Target, a bacterial inosine-5'-monophosphate dehydrogenase (possibly one domain of it): MRVEDLMTQKVFTVEPSDMIDRVFFLLHYEKVRHLPVIEKGKVVGIVSDRDLYKALGPKSNSSSITAEGTTELHVLPKKVTHIMHRGVITVTTDTYASKAANLMAENKIGALPVVDAKNKLVGILSATDILKVFAKLEHANEKRVEKIANTHK

Starting binder, a nanobody: QVQLQESGGGLVQAGGSLRLSCAVSGSTVSSLKMGWYRQAPGKQREFVASIFPDGIKLYRDSVKGRFTISRDNAKNTVYLQMNSLKPEDTAVYYCNAKKRARSRSARSDSYWGQGTQVTVSS

The predicted pose of the binder on its target:
Amino acid sequence: MRVEDLMTQKVFTVEPSDMIDRVFFLLHYEKVRHLPVIEKGKVVGIVSDRDLYKALGPKSNSSSITAEGTTELHVLPKKVTHIMHRGVITVTTDTYASKAANLMAENKIGALPVVDAKNKLVGILSATDILKVFAKLEHANEKRVEKIANTHK
Amino acid sequence: QVQLQESGGGLVQAGGSLRLSCAVSGSTVSSLKMGWYRQAPGKQREFVASIFPDGIKLYRDSVKGRFTISRDNAKNTVYLQMNSLKPEDTAVYYCNAKKRARSRSARSDSYWGQGTQVTVSS
């Protein structure tokens, strides 16, 4: 398998000058965990849902629920550039899925932006994407093993 | 397409209150991420408060307990109630609307009002 076989092609992105409410909006309502940061057409960073907690400040400031049941959050005045991770590891569409998985494991990262030959973003590959394929393959193998065991009884 | 009209700004003494309004046309207010931002002279525009389609509210930490964002769907209007105003709250306040992004793009359907001046004297 290659990265293009597993990757998500519709990728939401942000810019370094975007404010925290934009990050929260995309992560929460588009149900994504990682946002590549794009500047002048190039990947310059990545932001995850874990990085959003840096903008919420200490645990005691995180959230409240009003009498009407509405969630209220209080955030520090941060921009994407202040919370993003620089030095982003990227892969190409023809990278082997095993190499991408090793990069994630060895570098403890949850997603890899996928770029073309011109360094333009064309997708994102997440650890979740890899785990979904593993779960399907392992489930099929377990059924095969169970079937063999039952024929010997 | 989406148009925003702010009102309610003015001059107020420290400790006073103002209520800003943002009338929305061209879209239903409850389908949008609505926000208030402010810009003081010589400073960059900064986030103040947002209300999301499902009613989640986000506030800048420095306005905690003083400012309240709200939405009236029948009037298609967003409000910012500003209490216990301080001189550092002096700025032009802007209403902003964002539609959900449909794809991977830094370009979003983002709309700004003209701004309304808030001046807090000591």

The site spans a helical face of the target (Asp21, Phe24, Phe25, His28, Tyr29, Glu30), a strand from Thr70 to Val75, and nearby loops. The binder's CDR2 pairs with the strand, while all three CDRs and some framework residues meet the helical face. Numbering is sequential along each chain, not by an antibody scheme.

Every structure and binding outcome here is computed, not measured. Each design makes replacements in the parent sequence, the best binder so far, and is compared with it.

## Design 1

After S50D/R100Y/S105A, does the binder bind the target more or less avidly?

Result: Far less avidly, by prediction, so the parent stays. In the parent, CDR2 Ser50 hydrogen-bonds to target Asp21. In CDR3, Arg100 bonds to the backbone of target Tyr29 and forms a salt bridge with Glu30, while Ser105 grazes target Thr13. The variant has no reliable pose. An aspartate facing Asp21 could be repelled, and tyrosine cannot keep the salt bridge, but neither effect is isolated.

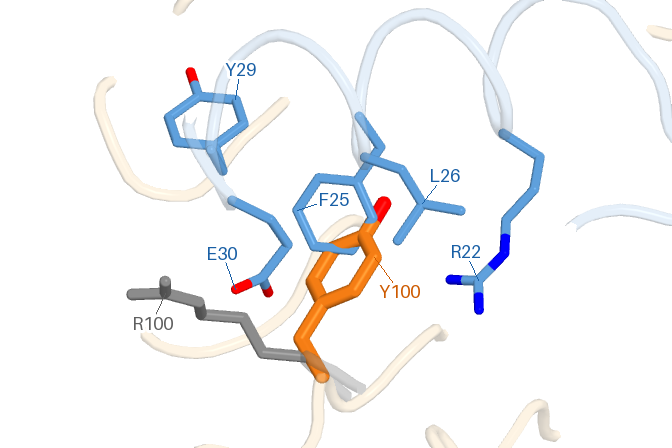
R100Y overlaid on the parent's pose near target Phe25, Tyr29 and Glu30, with the old side chain gray, the new one orange and target residues blue. Here and below, any dashes link polar atoms that lie close in one sampled model; a bond that most other predictions lack is treated as absent in the text.

## Design 2

With I56N, does the binder become less sticky toward the target?

Result: Yes, it is predicted to be less sticky, and the parent stays. CDR2 Ile56 rests against target Phe24 and His28. The asparagine variant cannot be placed with confidence. A polar amide is probably a poor substitute for a branched hydrocarbon against these rings.

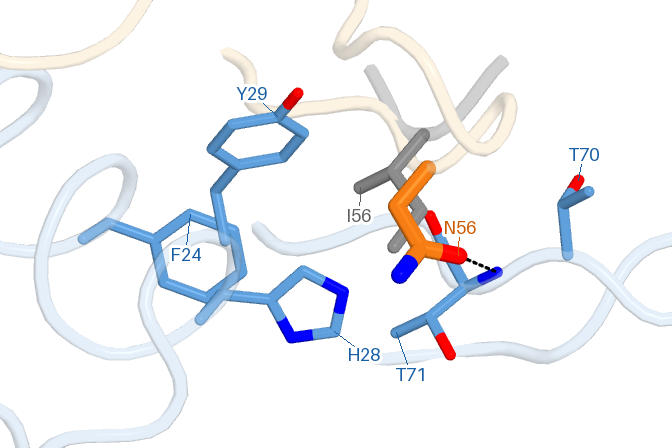
I56N beside target Phe24, His28 and Tyr29.

## Design 3

Does K99P make the binder bind the target better?

Result: No, computed binding stays about the same, and the replacement is dropped. Lysine and proline at this CDR3 position both merely brush target Phe25. Elsewhere, binder Lys64 gains a hydrogen bond to the backbone of target Asn61, and binder Ala101 leaves target Phe12. The lysine seems to contribute little.

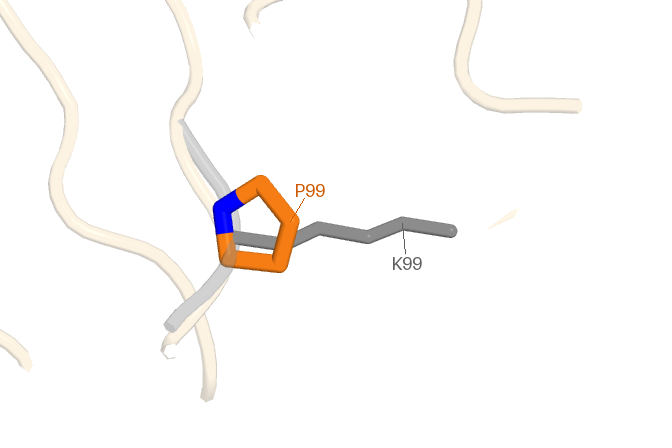
K99P, with no target residue close enough to be drawn.

## Design 4

After K33V, is the target bound more or less avidly?

Result: More avidly, the prediction suggests, and this becomes the parent sequence. CDR1 Lys33 forms a salt bridge with target Asp21 and lies against Phe25. Valine gives up the bridge but touches both Phe25 and Tyr29. Binder Phe52 now also reaches target His28, and binder Ser108 reaches Phe25. A compact nonpolar side chain apparently suits this aromatic patch well enough to outweigh the lost bridge and lost hydrogen bonds, including binder Ser50's to Asp21.

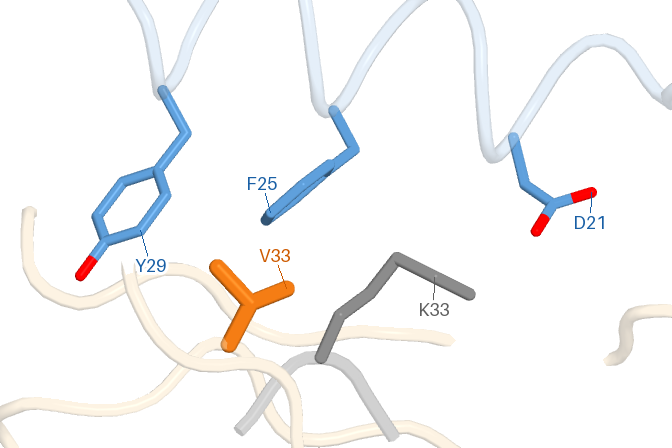
K33V among target Asp21, Phe25 and Tyr29.

## Design 5

Does the K98M/S103D variant become less sticky toward the target?

Result: Yes, less sticky in the model, so the parent stays. In CDR3, methionine packs against target Phe25 as Lys98 does. Ser103 only skims target Phe12, whereas Asp103 forms a salt bridge with target Lys10. The contacts do not explain the decline, but they show that a new salt bridge does not guarantee a gain.

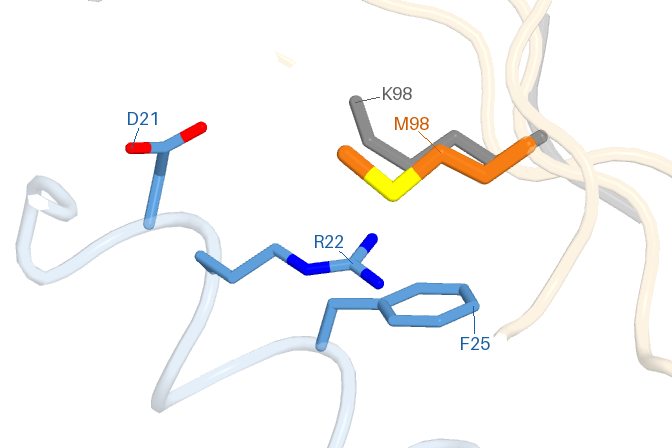
K98M near target Asp21, Arg22 and Phe25.

## Design 6

Does R100H/A106L improve binding?

Result: Yes, predicted binding goes up, and both CDR3 replacements are carried forward. Arg100 lies against target Tyr29 and Glu30 and bonds to the Tyr29 backbone. Histidine keeps the packing and hydrogen-bonds to Glu30 instead. Ala106 has a backbone hydrogen bond to target Arg22, while leucine only grazes Arg22 and Phe12. Histidine's compact polar ring may fit well here, though the credit cannot be divided.

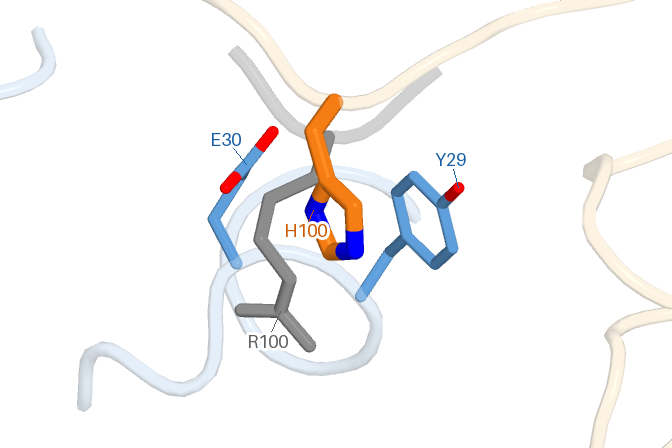
R100H beside target Tyr29 and Glu30.

## Design 7

After S31T/Y59H/D109P, does the binder bind more or less avidly?

Result: More avidly, as modelled, and all three enter the parent sequence. CDR1 Thr31 keeps serine's backbone hydrogen bond to target Tyr29. CDR2 His59 keeps tyrosine's backbone pairing with target Leu73 and Val75 and its contact with His74, but loses Glu72. Neither residue at CDR3 position 109 makes steady contact, yet neighboring Ser108 gains a hydrogen bond to target Glu30. Proline may steady the loop, although no design tests it alone.

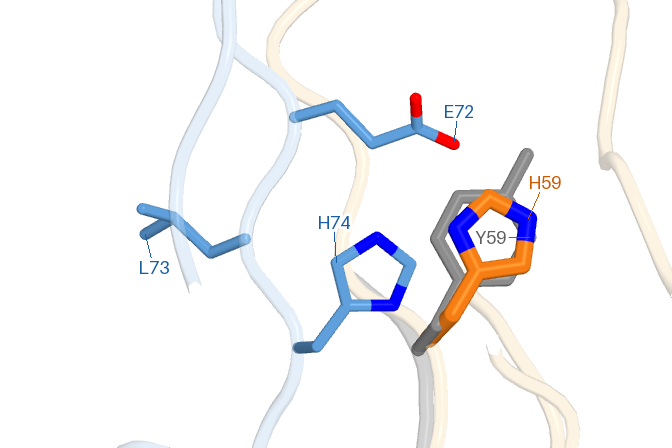
Y59H alongside target Glu72, Leu73 and His74.

## Design 8

With K99N/R102K, does the binder become less sticky?

Result: No, it is predicted to be about equally sticky, and the parent stays. In CDR3, Lys99 lightly touches target Phe25, Tyr29 and Glu30, while asparagine hydrogen-bonds to Tyr29. Binder His100 loses the backbone bond it makes to Tyr29 in the parent, perhaps cancelling the gain. Neither arginine nor lysine at 102 engages the target steadily.

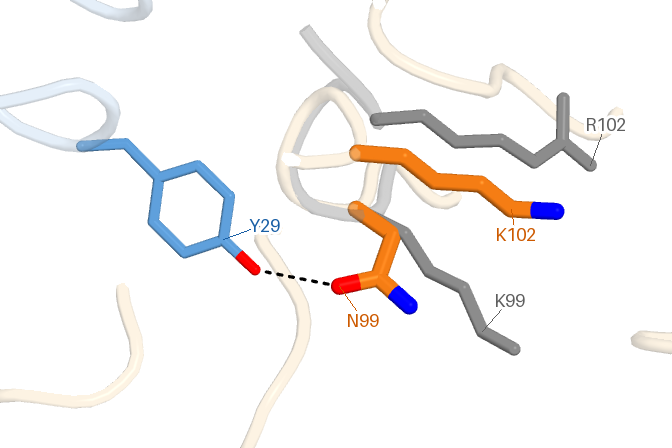
K99N/R102K with target Tyr29.

## Design 9

Does V33T/D54Y make the binder bind better?

Result: No, predicted binding is far worse, and neither replacement is kept. CDR1 Val33 sits against target Phe25 and Tyr29, and CDR2 Asp54 hydrogen-bonds to target His28. No dependable pose emerges for the variant. Threonine brings a hydroxyl to an aromatic patch, and tyrosine swaps a short hydrogen-bond acceptor for a bulky ring. Either could be responsible.

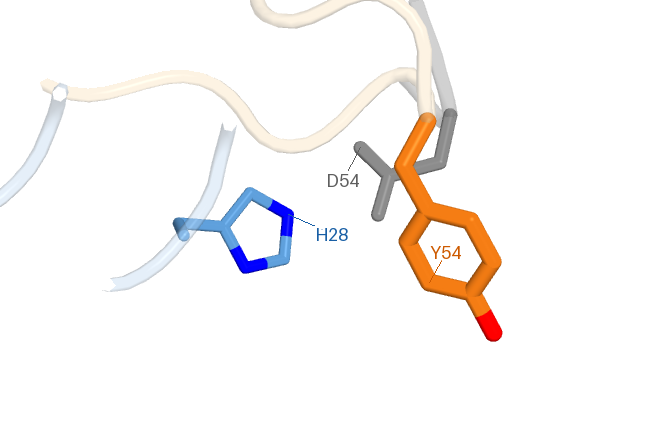
D54Y overlaid on the parent's pose beside target His28.

## Design 10

After V29F/K99N/S105N, is binding more or less avid?

Result: Less avid, by computation, so the parent stays. The binder's CDR1 position 29 makes no steady contact as valine or phenylalanine. In CDR3, Asn99 again bonds to target Tyr29, and Asn105 loses serine's faint touch on target Lys10. Binder Arg60 leaves target Pro77, and His100 loses its backbone bond to Tyr29. Since K99N was tolerated in Design 8, the other replacements are likelier causes, perhaps through loop shape.

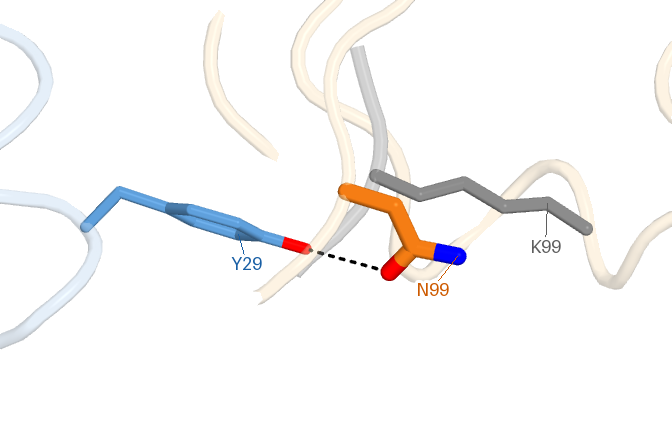
K99N next to target Tyr29.

## Design 11

Is the H100P/S103D/S110E variant less sticky toward the target?

Result: Yes, much less sticky in the prediction, and these CDR3 replacements are discarded. Pro100 still touches target Tyr29 but loses histidine's hydrogen bonds to Tyr29 and Glu30, as might be expected without a backbone NH or polar side chain. Position 103 grazes target Lys10 either way. Glu110 forms a salt bridge with target Arg22, where serine had no steady contact. Binder Thr31, Val33 and Phe52 all lose contact with Tyr29, a loosening that probably outweighs the added charge pairing.

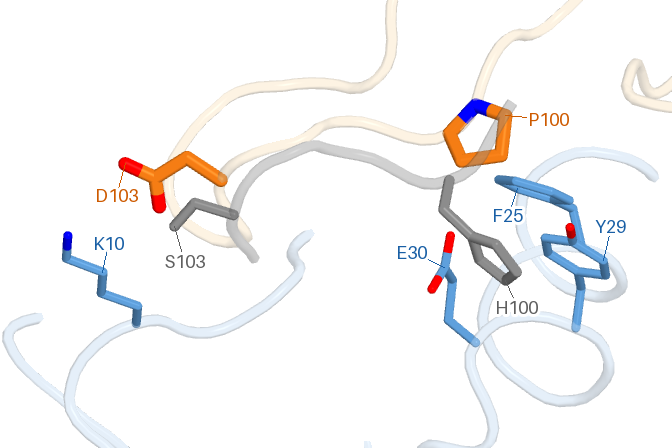
H100P/S103D with target Lys10, Phe25, Tyr29 and Glu30.

## Design 12

Does H100R/R107D give better binding?

Result: No, modelled binding is far worse, and the parent stays. In CDR3, Arg100 holds on to target Tyr29 but lacks histidine's bond to Glu30 and brings its positive charge close to target Lys31. Position 107 has no steady contact as arginine or aspartate. Framework Tyr37 also loses its hydrogen bond to target Asp21. The result fits the preference for histidine suggested by Design 6, though R107D may share the blame.

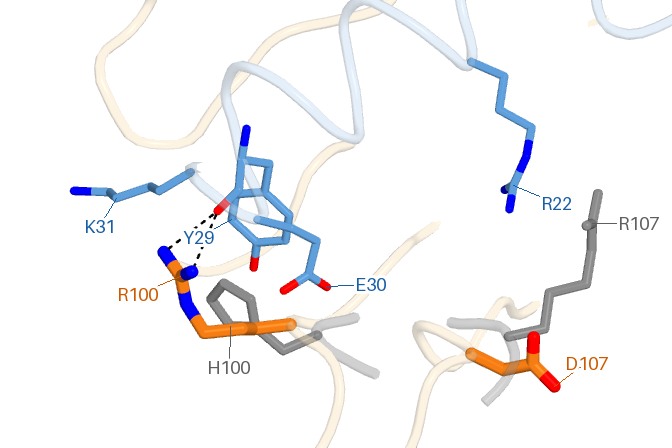
H100R/R107D with target Arg22, Tyr29, Glu30 and Lys31.

## Design 13

After S108G, does the binder bind the target more or less avidly?

Result: Far less avidly, according to the model, so serine stays. CDR3 Ser108 packs against target Phe25 and hydrogen-bonds to Glu30, while glycine only skims target Arg22. Binder Thr31 and Val33 lose target Tyr29, and binder Phe52 loses His28, although binder Lys98 gains a salt bridge with Asp21. This small side chain seems to anchor the loop, and glycine's flexibility may add to the loss.

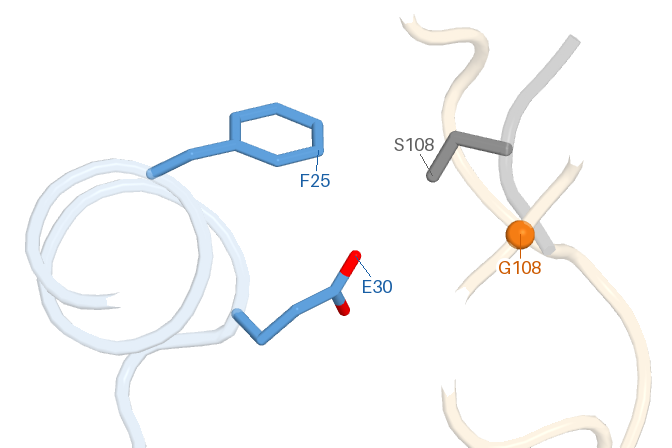
S108G near target Phe25 and Glu30.

## Design 14

With K99N alone, does the binder become less sticky?

Result: No, computed stickiness is about equal, and the parent stays. CDR3 Asn99 trades lysine's light contacts for a hydrogen bond to target Tyr29, with no other contact changes. The bond apparently adds little, perhaps because it replaces bonds to water.

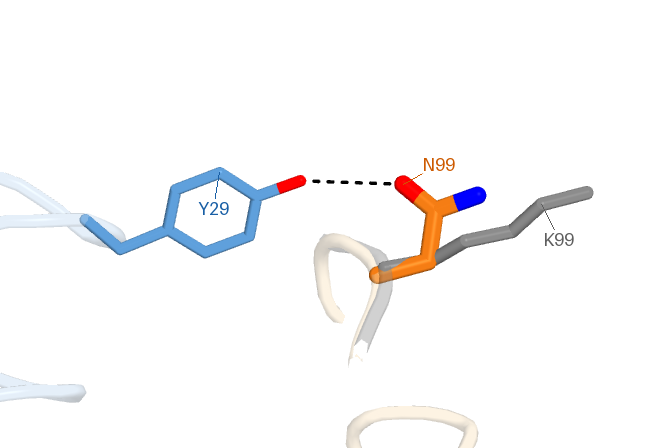
K99N and target Tyr29.

## Design 15

Does R107K make the binder bind the target better?

Result: No, predicted binding stays about the same, and the replacement is dropped. Neither side chain at this CDR3 position contacts the target steadily, and framework Lys64 gains only a contact with target Asn61. Keeping the positive charge at a peripheral position plausibly changes little.

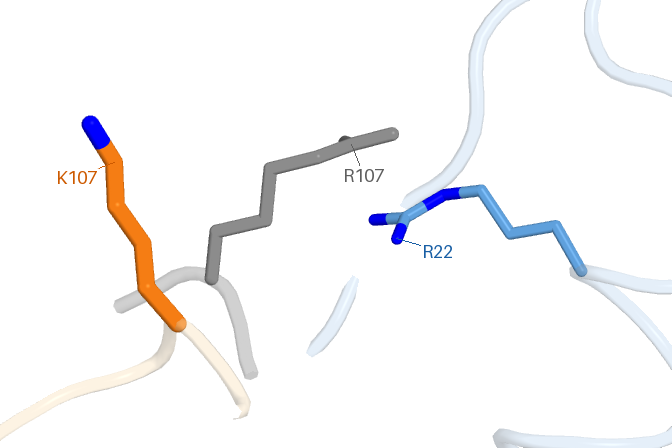
R107K near target Arg22.

## Design 16

After R104L/L106F, is the target bound more or less avidly?

Result: Far less avidly, the computation suggests, and the parent stays. In CDR3, Arg104 has no steady contact and Leu106 just brushes target Phe12. The variant has no trustworthy pose, and those sparse contacts do not explain why. A more hydrophobic loop might adopt another shape.

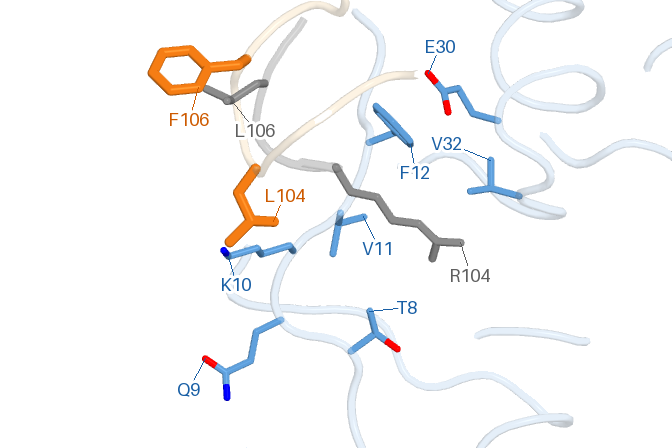
R104L/L106F overlaid on the parent's pose near target Lys10, Val11, Phe12 and Glu30.

## Design 17

With F52L/D54N/K98M, does the binder become less sticky toward the target?

Result: Yes, it is predicted to be much less sticky, and the parent stays. CDR2 Phe52 nestles among target Phe24, Phe25, His28 and Tyr29, with Asp54 bonded to His28. CDR3 Lys98 lies against target Phe25. The variant's placement is uncertain. Leucine probably fills the aromatic cluster less well, but the other replacements, which each remove a charge, may also matter.

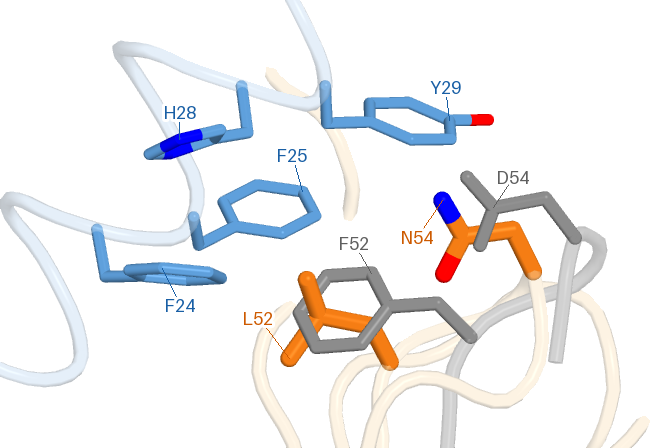
F52L/D54N among target Phe24, Phe25, His28 and Tyr29.

## The best design

Design 7 is best overall, carrying S31T/K33V/Y59H/R100H/A106L/D109P. It has a confidently modelled interface and is predicted to bind far better than the starting nanobody.

Final sequence: QVQLQESGGGLVQAGGSLRLSCAVSGSTVSTLVMGWYRQAPGKQREFVASIFPDGIKLHRDSVKGRFTISRDNAKNTVYLQMNSLKPEDTAVYYCNAKKHARSRSLRSPSYWGQGTQVTVSS

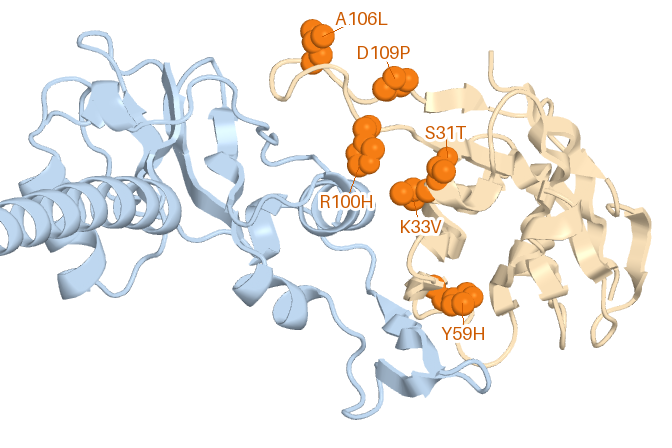
The final complex, with the target pale blue, the binder pale orange and side chains that differ from the start as orange spheres.

## What this target wants

The predictions favor nonpolar cover for target Phe24, Phe25, His28 and Tyr29. In the binder, that means compact valine at 33 and hydrophobic isoleucine at 56, both supported by single replacements, and probably an aromatic ring at 52.

Around that patch, they favor short polar side chains. Binder Ser108 and His100 bond to target Glu30, and binder Asp54 to target His28, with the clearest evidence for Ser108. The best design also keeps the backbone of binder residues 57, 59 and 61 paired with the target strand, Leu58 against target Phe24, Leu73 and Val75, and framework Tyr37 and Phe47 against target Asp21.

The predictions argue against asparagine at binder position 56 and glycine at 108. Less certainly, they disfavor proline or arginine at 100, an acid at 50, changes to Asp54, and a more hydrophobic CDR3 tip. Position 99 tolerates the replacements tried, and 107 accepts lysine, without gain. Added salt bridges do not rescue designs that loosen the contacts around target Tyr29.